Biochemist: A phenylalanine on one of the target's helices meets two aromatic side chains of our nanobody. The target is an HPt domain-containing protein: MSNENLIDPEAIENLRALSPDDGDGFLRDIIGIYIEDTPKRVQEMKESLVAADQPKFTRAAHSIKGSSSNIGATEVRALAEKLEHDSRNNGLAGLEARIAQLEASFAATCVQLAKIVPQG

The starting nanobody, numbered sequentially along its chain, is: QWQLVESGGGLVQAGGSLRLSCTASGFTVKDLLVGWYRQTAGNEREWVAFILFGDILSYADSVKGRFTISRDNAKNTVYLQMNSLKPEDTAVYYCATVDNDPDTSKPYWGQGTPVTVSS

Co-folded model of the target and the binder:
Amino acid sequence: MSNENLIDPEAIENLRALSPDDGDGFLRDIIGIYIEDTPKRVQEMKESLVAADQPKFTRAAHSIKGSSSNIGATEVRALAEKLEHDSRNNGLAGLEARIAQLEASFAATCVQLAKIVPQG
Amino acid sequence: QWQLVESGGGLVQAGGSLRLSCTASGFTVKDLLVGWYRQTAGNEREWVAFILFGDILSYADSVKGRFTISRDNAKNTVYLQMNSLKPEDTAVYYCATVDNDPDTSKPYWGQGTPVTVSS
């Protein structure tokens, strides 16, 4: 059915509380950074898979987990956390489909983020 | 219990440097947004710098090129290196983080460390 809760609304309110009365300027900046940066980390994961660079893969997954936690992107965070854990402990075999799953979740998450902060 | 403790504030002459520290207890900072903020008398608190997991850094325009935020995960500490200080940098400096646990609702703030830059 609908994925209405890809973004935790309390996380958004917590970010708003860090800079009240700025017309969501701070929130918009953080969301913009997240949207721009996450595809770069996904690309690093893909490159690391090809290069068999396990530490680089794990660091990219860790970065996505952290930034998703900050923005309240709960599904992307959970997918990144599992990618981080599994790549650290079990290596890189069989992770291609899970990167694609994370990309799909991120795309859906960006749609919800655009509804929260109009892009002007 | 989550705590943030700032230290390293004090009195310094214009052009001088200070390094502020923000040490967390009860949680780790490596997975969280941590920011430095400042508040001058009679004004609202403004953000100064923040660090996201994965070394994404952002600075307010007023401090770019002068301040550097960094994180030491082994010490569970975030630093703000402040160089080329100006009297306008006089403020109480706070660090803060945001908890995305669904059972909590508020950012966590330290108690603040005062910085005075004399001319």

Structural biologist: That is target F26, against binder W47 and F50. Other nonpolar binder residues cover target L18, I30 and I33. Every structure and outcome here is computed, with no experimental check.

Biochemist: Do the binder mutations F53Q and N100S raise, lower or preserve binding?

Structural biologist: They lower predicted binding, so the start remains our reference. Binder F53 grazes target S67 and N70, and binder N100 rests against that same asparagine. The candidate has no reliable pose, and I can't separate the two mutations.

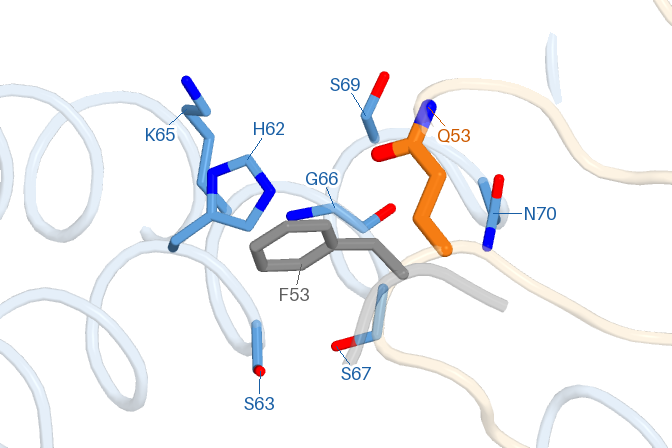
F53Q with target H62, S63, K65, G66, S67, S69 and N70, showing the old side chain gray, the new one orange and the target's residues blue. In every panel, a dashed line is a polar contact in that particular model; the description keeps to bonds found in a majority of the models.

Biochemist: I'm worried D101T might wreck binding. Should I be?

Structural biologist: No, it is predicted to enhance it, and becomes the reference. Neither side chain at this CDR3 position holds a steady target contact, so contacts don't explain the gain.

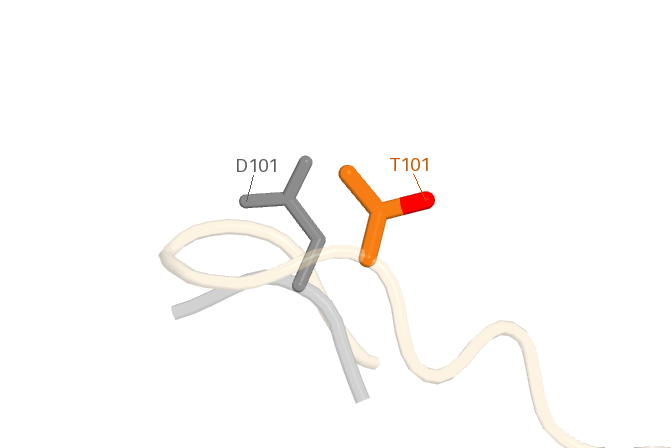
D101T, with no target residue close enough to draw.

Biochemist: What does L52M do to binding?

Structural biologist: It strengthens predicted binding and is carried forward. In CDR2, methionine keeps leucine's contact with target I33 and also reaches target N70. A longer, flexible nonpolar chain probably fits that space better.

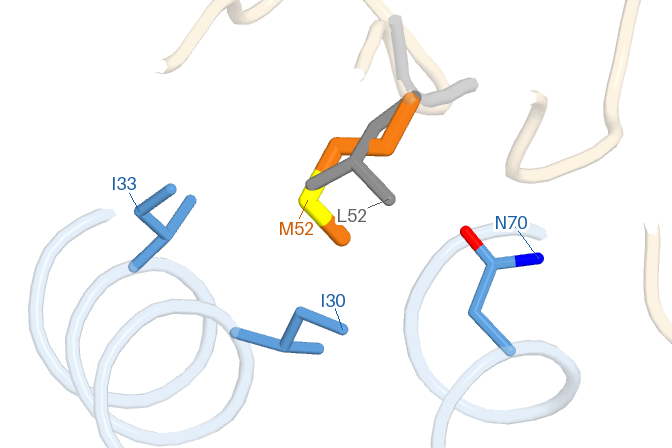
L52M with target I30, I33 and N70.

Biochemist: Do I56K, S58G and T104G raise, lower or preserve binding?

Structural biologist: They raise modelled binding, giving a new reference. Binder K56 still lies against target I33 and D37 and adds a salt bridge to D37, despite the target's positive R41 nearby. Binder position 58 loses a faint touch on target I33, position 104 has no steady contact either way, and binder S105 leaves target E10. The bridge plausibly helps, but isn't isolated.

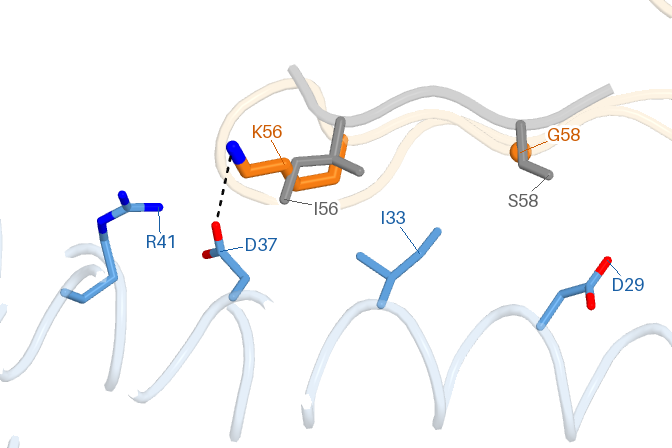
I56K and S58G with target D29, I33, D37 and R41.

Biochemist: Should I worry about N100L with T101Y?

Structural biologist: Yes, binding is predicted to worsen, so neither stays. In the reference, binder N100 touches target A11 and hydrogen-bonds to target N14 and the N70 backbone. Leucine lacks the amide for those bonds, a likely cost, and neither new residue holds a steady target contact.

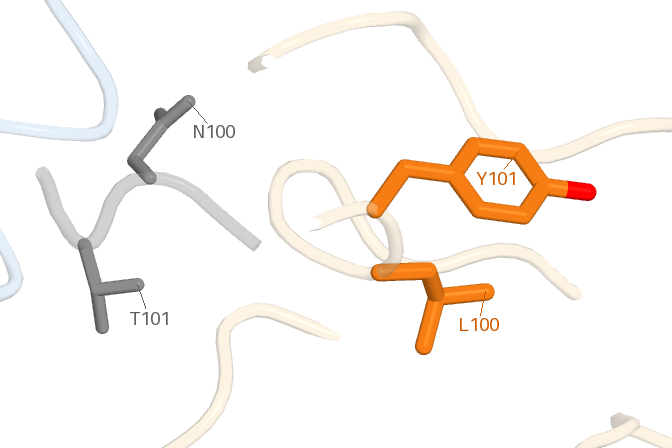
N100L and T101Y, with the old binder laid onto the new pose and no target residue close enough to draw.

Biochemist: What does D31Q do?

Structural biologist: Nothing notable; predicted binding holds steady and the reference stands. This CDR1 residue bonds to target N70 through its backbone, which glutamine does too.

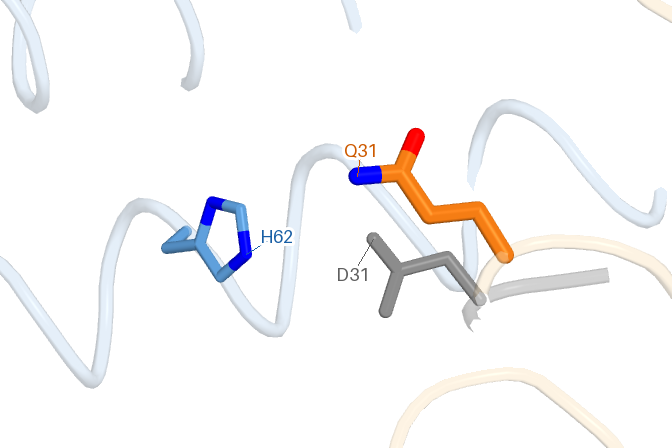
D31Q with target H62.

Biochemist: Do K56A and K106R raise, lower or preserve binding?

Structural biologist: They lower computed binding and are dropped. Alanine still touches target D37 but loses the salt bridge and the contact with target I33. Binder position 106 only skims target N14 either way, so I suspect the loss of K56.

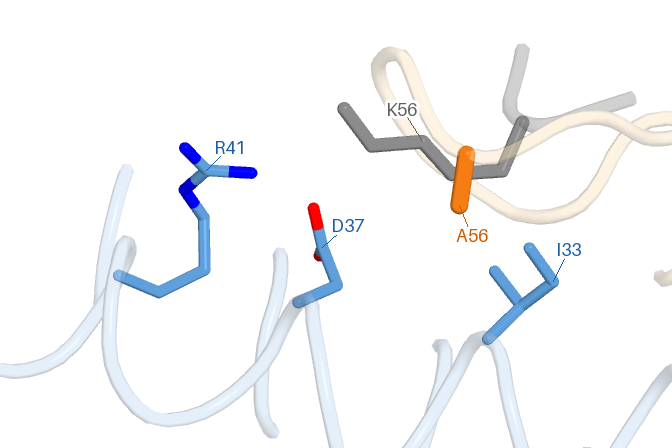
K56A with target I33, D37 and R41.

Biochemist: Could M52S with N100F damage binding?

Structural biologist: Yes, it is predicted to worsen sharply, so we keep the reference. There, binder M52 lies against target I30, I33 and N70, while binder N100 supplies hydrogen bonds. Serine may be too small and phenylalanine cannot make those bonds, but this candidate can't be placed with confidence.

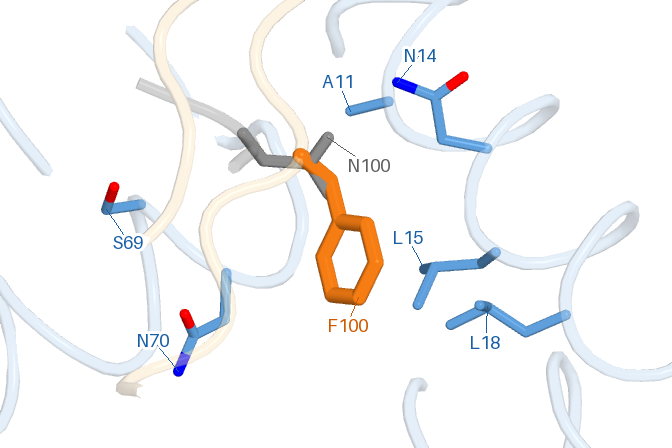
N100F with target A11, N14, L15, L18, S69 and N70.

Biochemist: What do D31E and D103R do?

Structural biologist: They strengthen predicted binding, and both join the reference. Binder E31 keeps the backbone bond to target N70 and adds a hydrogen bond to target H62, one that aspartate makes in the starting design. Extra reach may help recover it. Binder position 103 has no steady contact before or after, though its charge reversal could contribute.

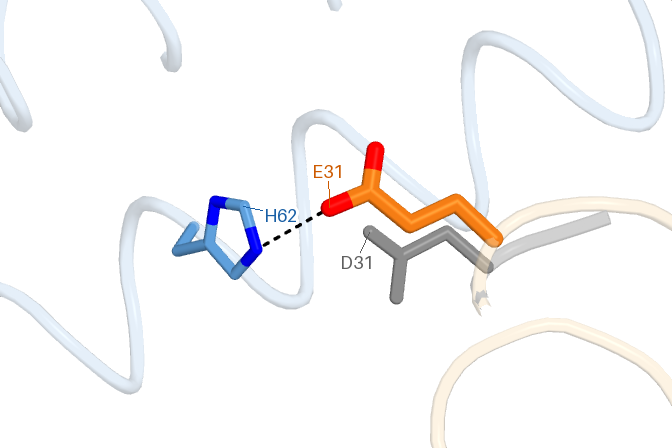
D31E with target H62.

Biochemist: Do M52H, T101S and K106L raise, lower or preserve binding?

Structural biologist: They lower predicted binding greatly, and none is kept. Histidine retains methionine's contacts and even hydrogen-bonds to target N70, while the other two positions stay marginal. However, binder E31 loses its bond to target N70, and binder Y37 and W47 lose target F26 and S19, respectively. A rigid, polar ring may sit poorly against the target's isoleucines.

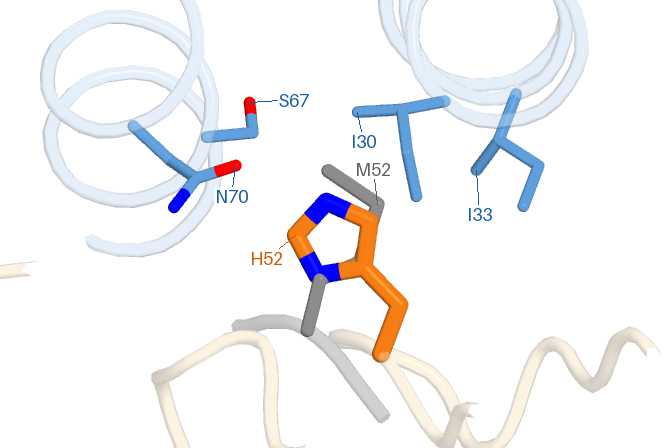
M52H with target I30, I33, S67 and N70.

Biochemist: Should T28S, L57T and K106S worry me?

Structural biologist: No, they seem to leave modelled binding alone, and the reference is unchanged. Before and after, binder position 28 has no steady contact, while 57 and 106 merely brush target I33 and N14, respectively.

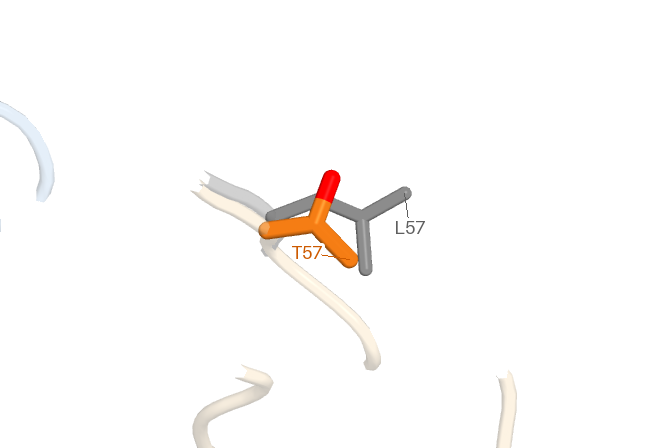
L57T, with no target residue near enough to show.

Biochemist: What does N100D do?

Structural biologist: It weakens predicted binding, so asparagine stays. Binder N100 hydrogen-bonds to target N14 and the backbones of target A11 and N70, whereas aspartate just rests against target S69. The two are similar in size, which suggests the site needs a neutral amide able to donate hydrogen bonds.

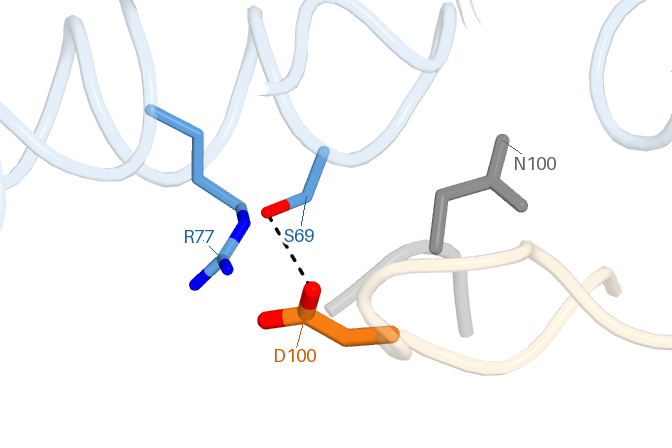
N100D with target S69 and R77, the old binder laid onto the new pose.

Biochemist: Does T101L raise, lower or preserve binding?

Structural biologist: It preserves predicted binding and isn't adopted. Threonine hardly reaches target S69, while leucine makes a backbone-to-backbone bond with it and lies against target S69, G72, A73, T74 and R77. A broader contact need not make a better design.

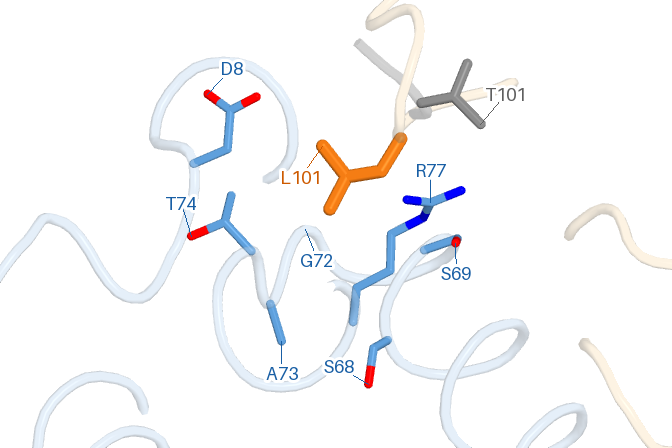
T101L with target D8, S68, S69, G72, A73, T74 and R77.

Biochemist: Should I be concerned about V29L with P102L?

Structural biologist: No, they are expected to enhance binding, and this becomes the reference. Neither position steadily contacts the target, before or after. Binder T101 now settles against target S69, and the binder's G104 backbone bonds to target E10. Removing proline may let CDR3 adjust, though V29L could also matter.

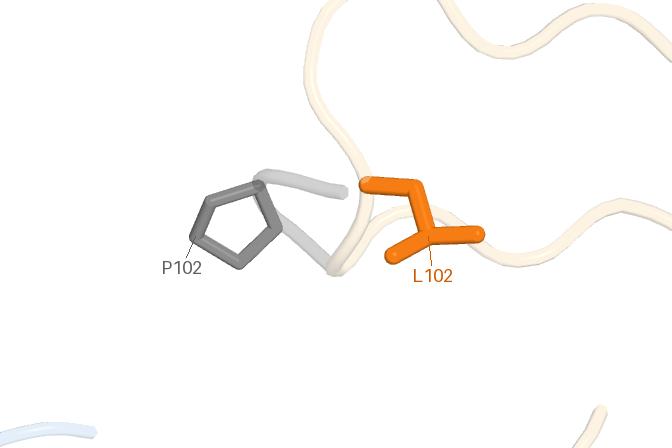
P102L, with no target residue close enough to draw.

Biochemist: What do F53Y and P107S do?

Structural biologist: They weaken computed binding and are discarded. Tyrosine keeps the ring's contacts with target H62, S63 and G66 but loses the backbone bond to target N70. Serine gives up proline's packing against target N14 and L18, and nearby CDR3 backbone bonds to target E10 and N14 disappear. Either mutation could be responsible.

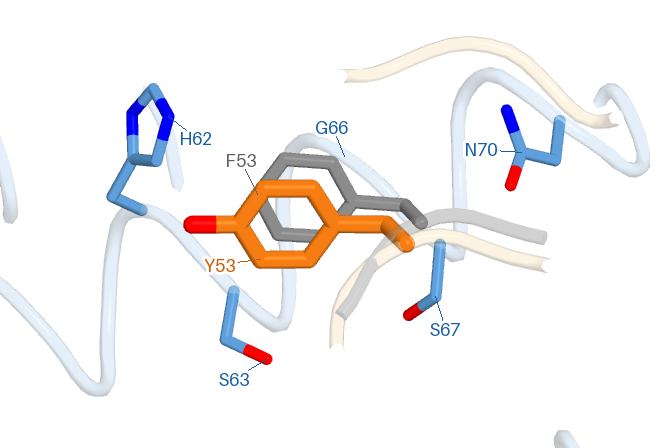
F53Y with target H62, S63, G66, S67 and N70.

Biochemist: Do M52S and S105M raise, lower or preserve binding?

Structural biologist: They lower predicted binding severely, so the reference stands. Serine loses target I30 and scarcely reaches I33, and binder F53 loses its bond to target N70. Binder position 105 keeps its backbone bond to target N14, so lost nonpolar bulk at 52 is the likelier cause.

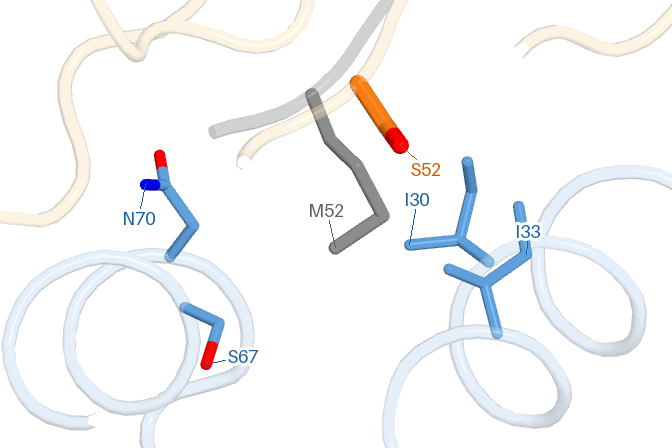
M52S with target I30, I33, S67 and N70.

Biochemist: Should I worry about L57T on its own?

Structural biologist: No, predicted binding seems unaffected, and the reference keeps leucine. Either residue only grazes target I33, so this position probably contributes little.

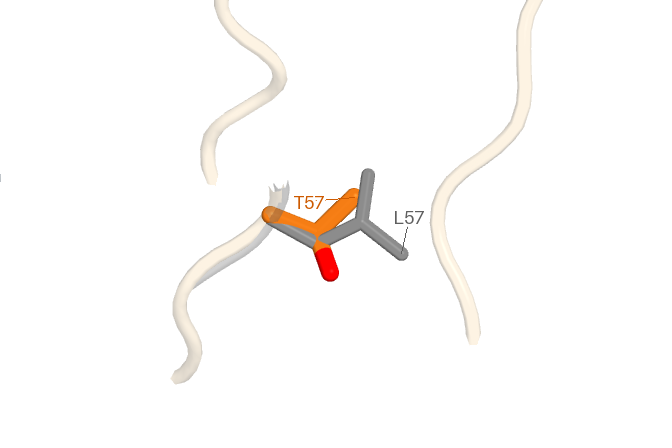
L57T, with no target residue within drawing distance.

Biochemist: Which design comes out best?

Structural biologist: The one carrying V29L, D31E, L52M, I56K, S58G, D101T, P102L, D103R and T104G. It has a confidently modelled interface and is predicted to bind far better than the start: QWQLVESGGGLVQAGGSLRLSCTASGFTLKELLVGWYRQTAGNEREWVAFIMFGDKLGYADSVKGRFTISRDNAKNTVYLQMNSLKPEDTAVYYCATVDNTLRGSKPYWGQGTPVTVSS

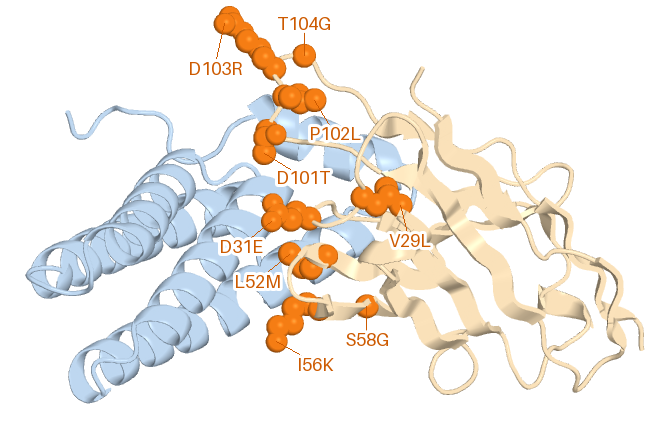
The whole final complex, target pale blue and binder pale orange, with side chains that differ from the start as orange spheres.

Biochemist: So what does this target want from a binder?

Structural biologist: The predictions favor nonpolar cover over target L18, F26, I30 and I33, supplied by binder L33, Y37, W47, F50, M52, P107 and W109, though most of those are never varied. Flexible methionine does best at 52, and every candidate with serine or histidine there fares far worse, always alongside other mutations.

Around that patch, they favor asparagine at binder 100, bonding to target N14 and nearby backbone. With less certainty, because the mutations come in groups, they favor lysine at 56 facing target D37, glutamate at 31 facing target H62, and phenylalanine at 53 against target H62, S63 and G66.

They argue against acidic or bulky nonpolar residues at binder 100, and more tentatively against trimming K56 or replacing F53 and P107 together. Extra contacts alone, as with leucine at 101, bring no assured predicted gain.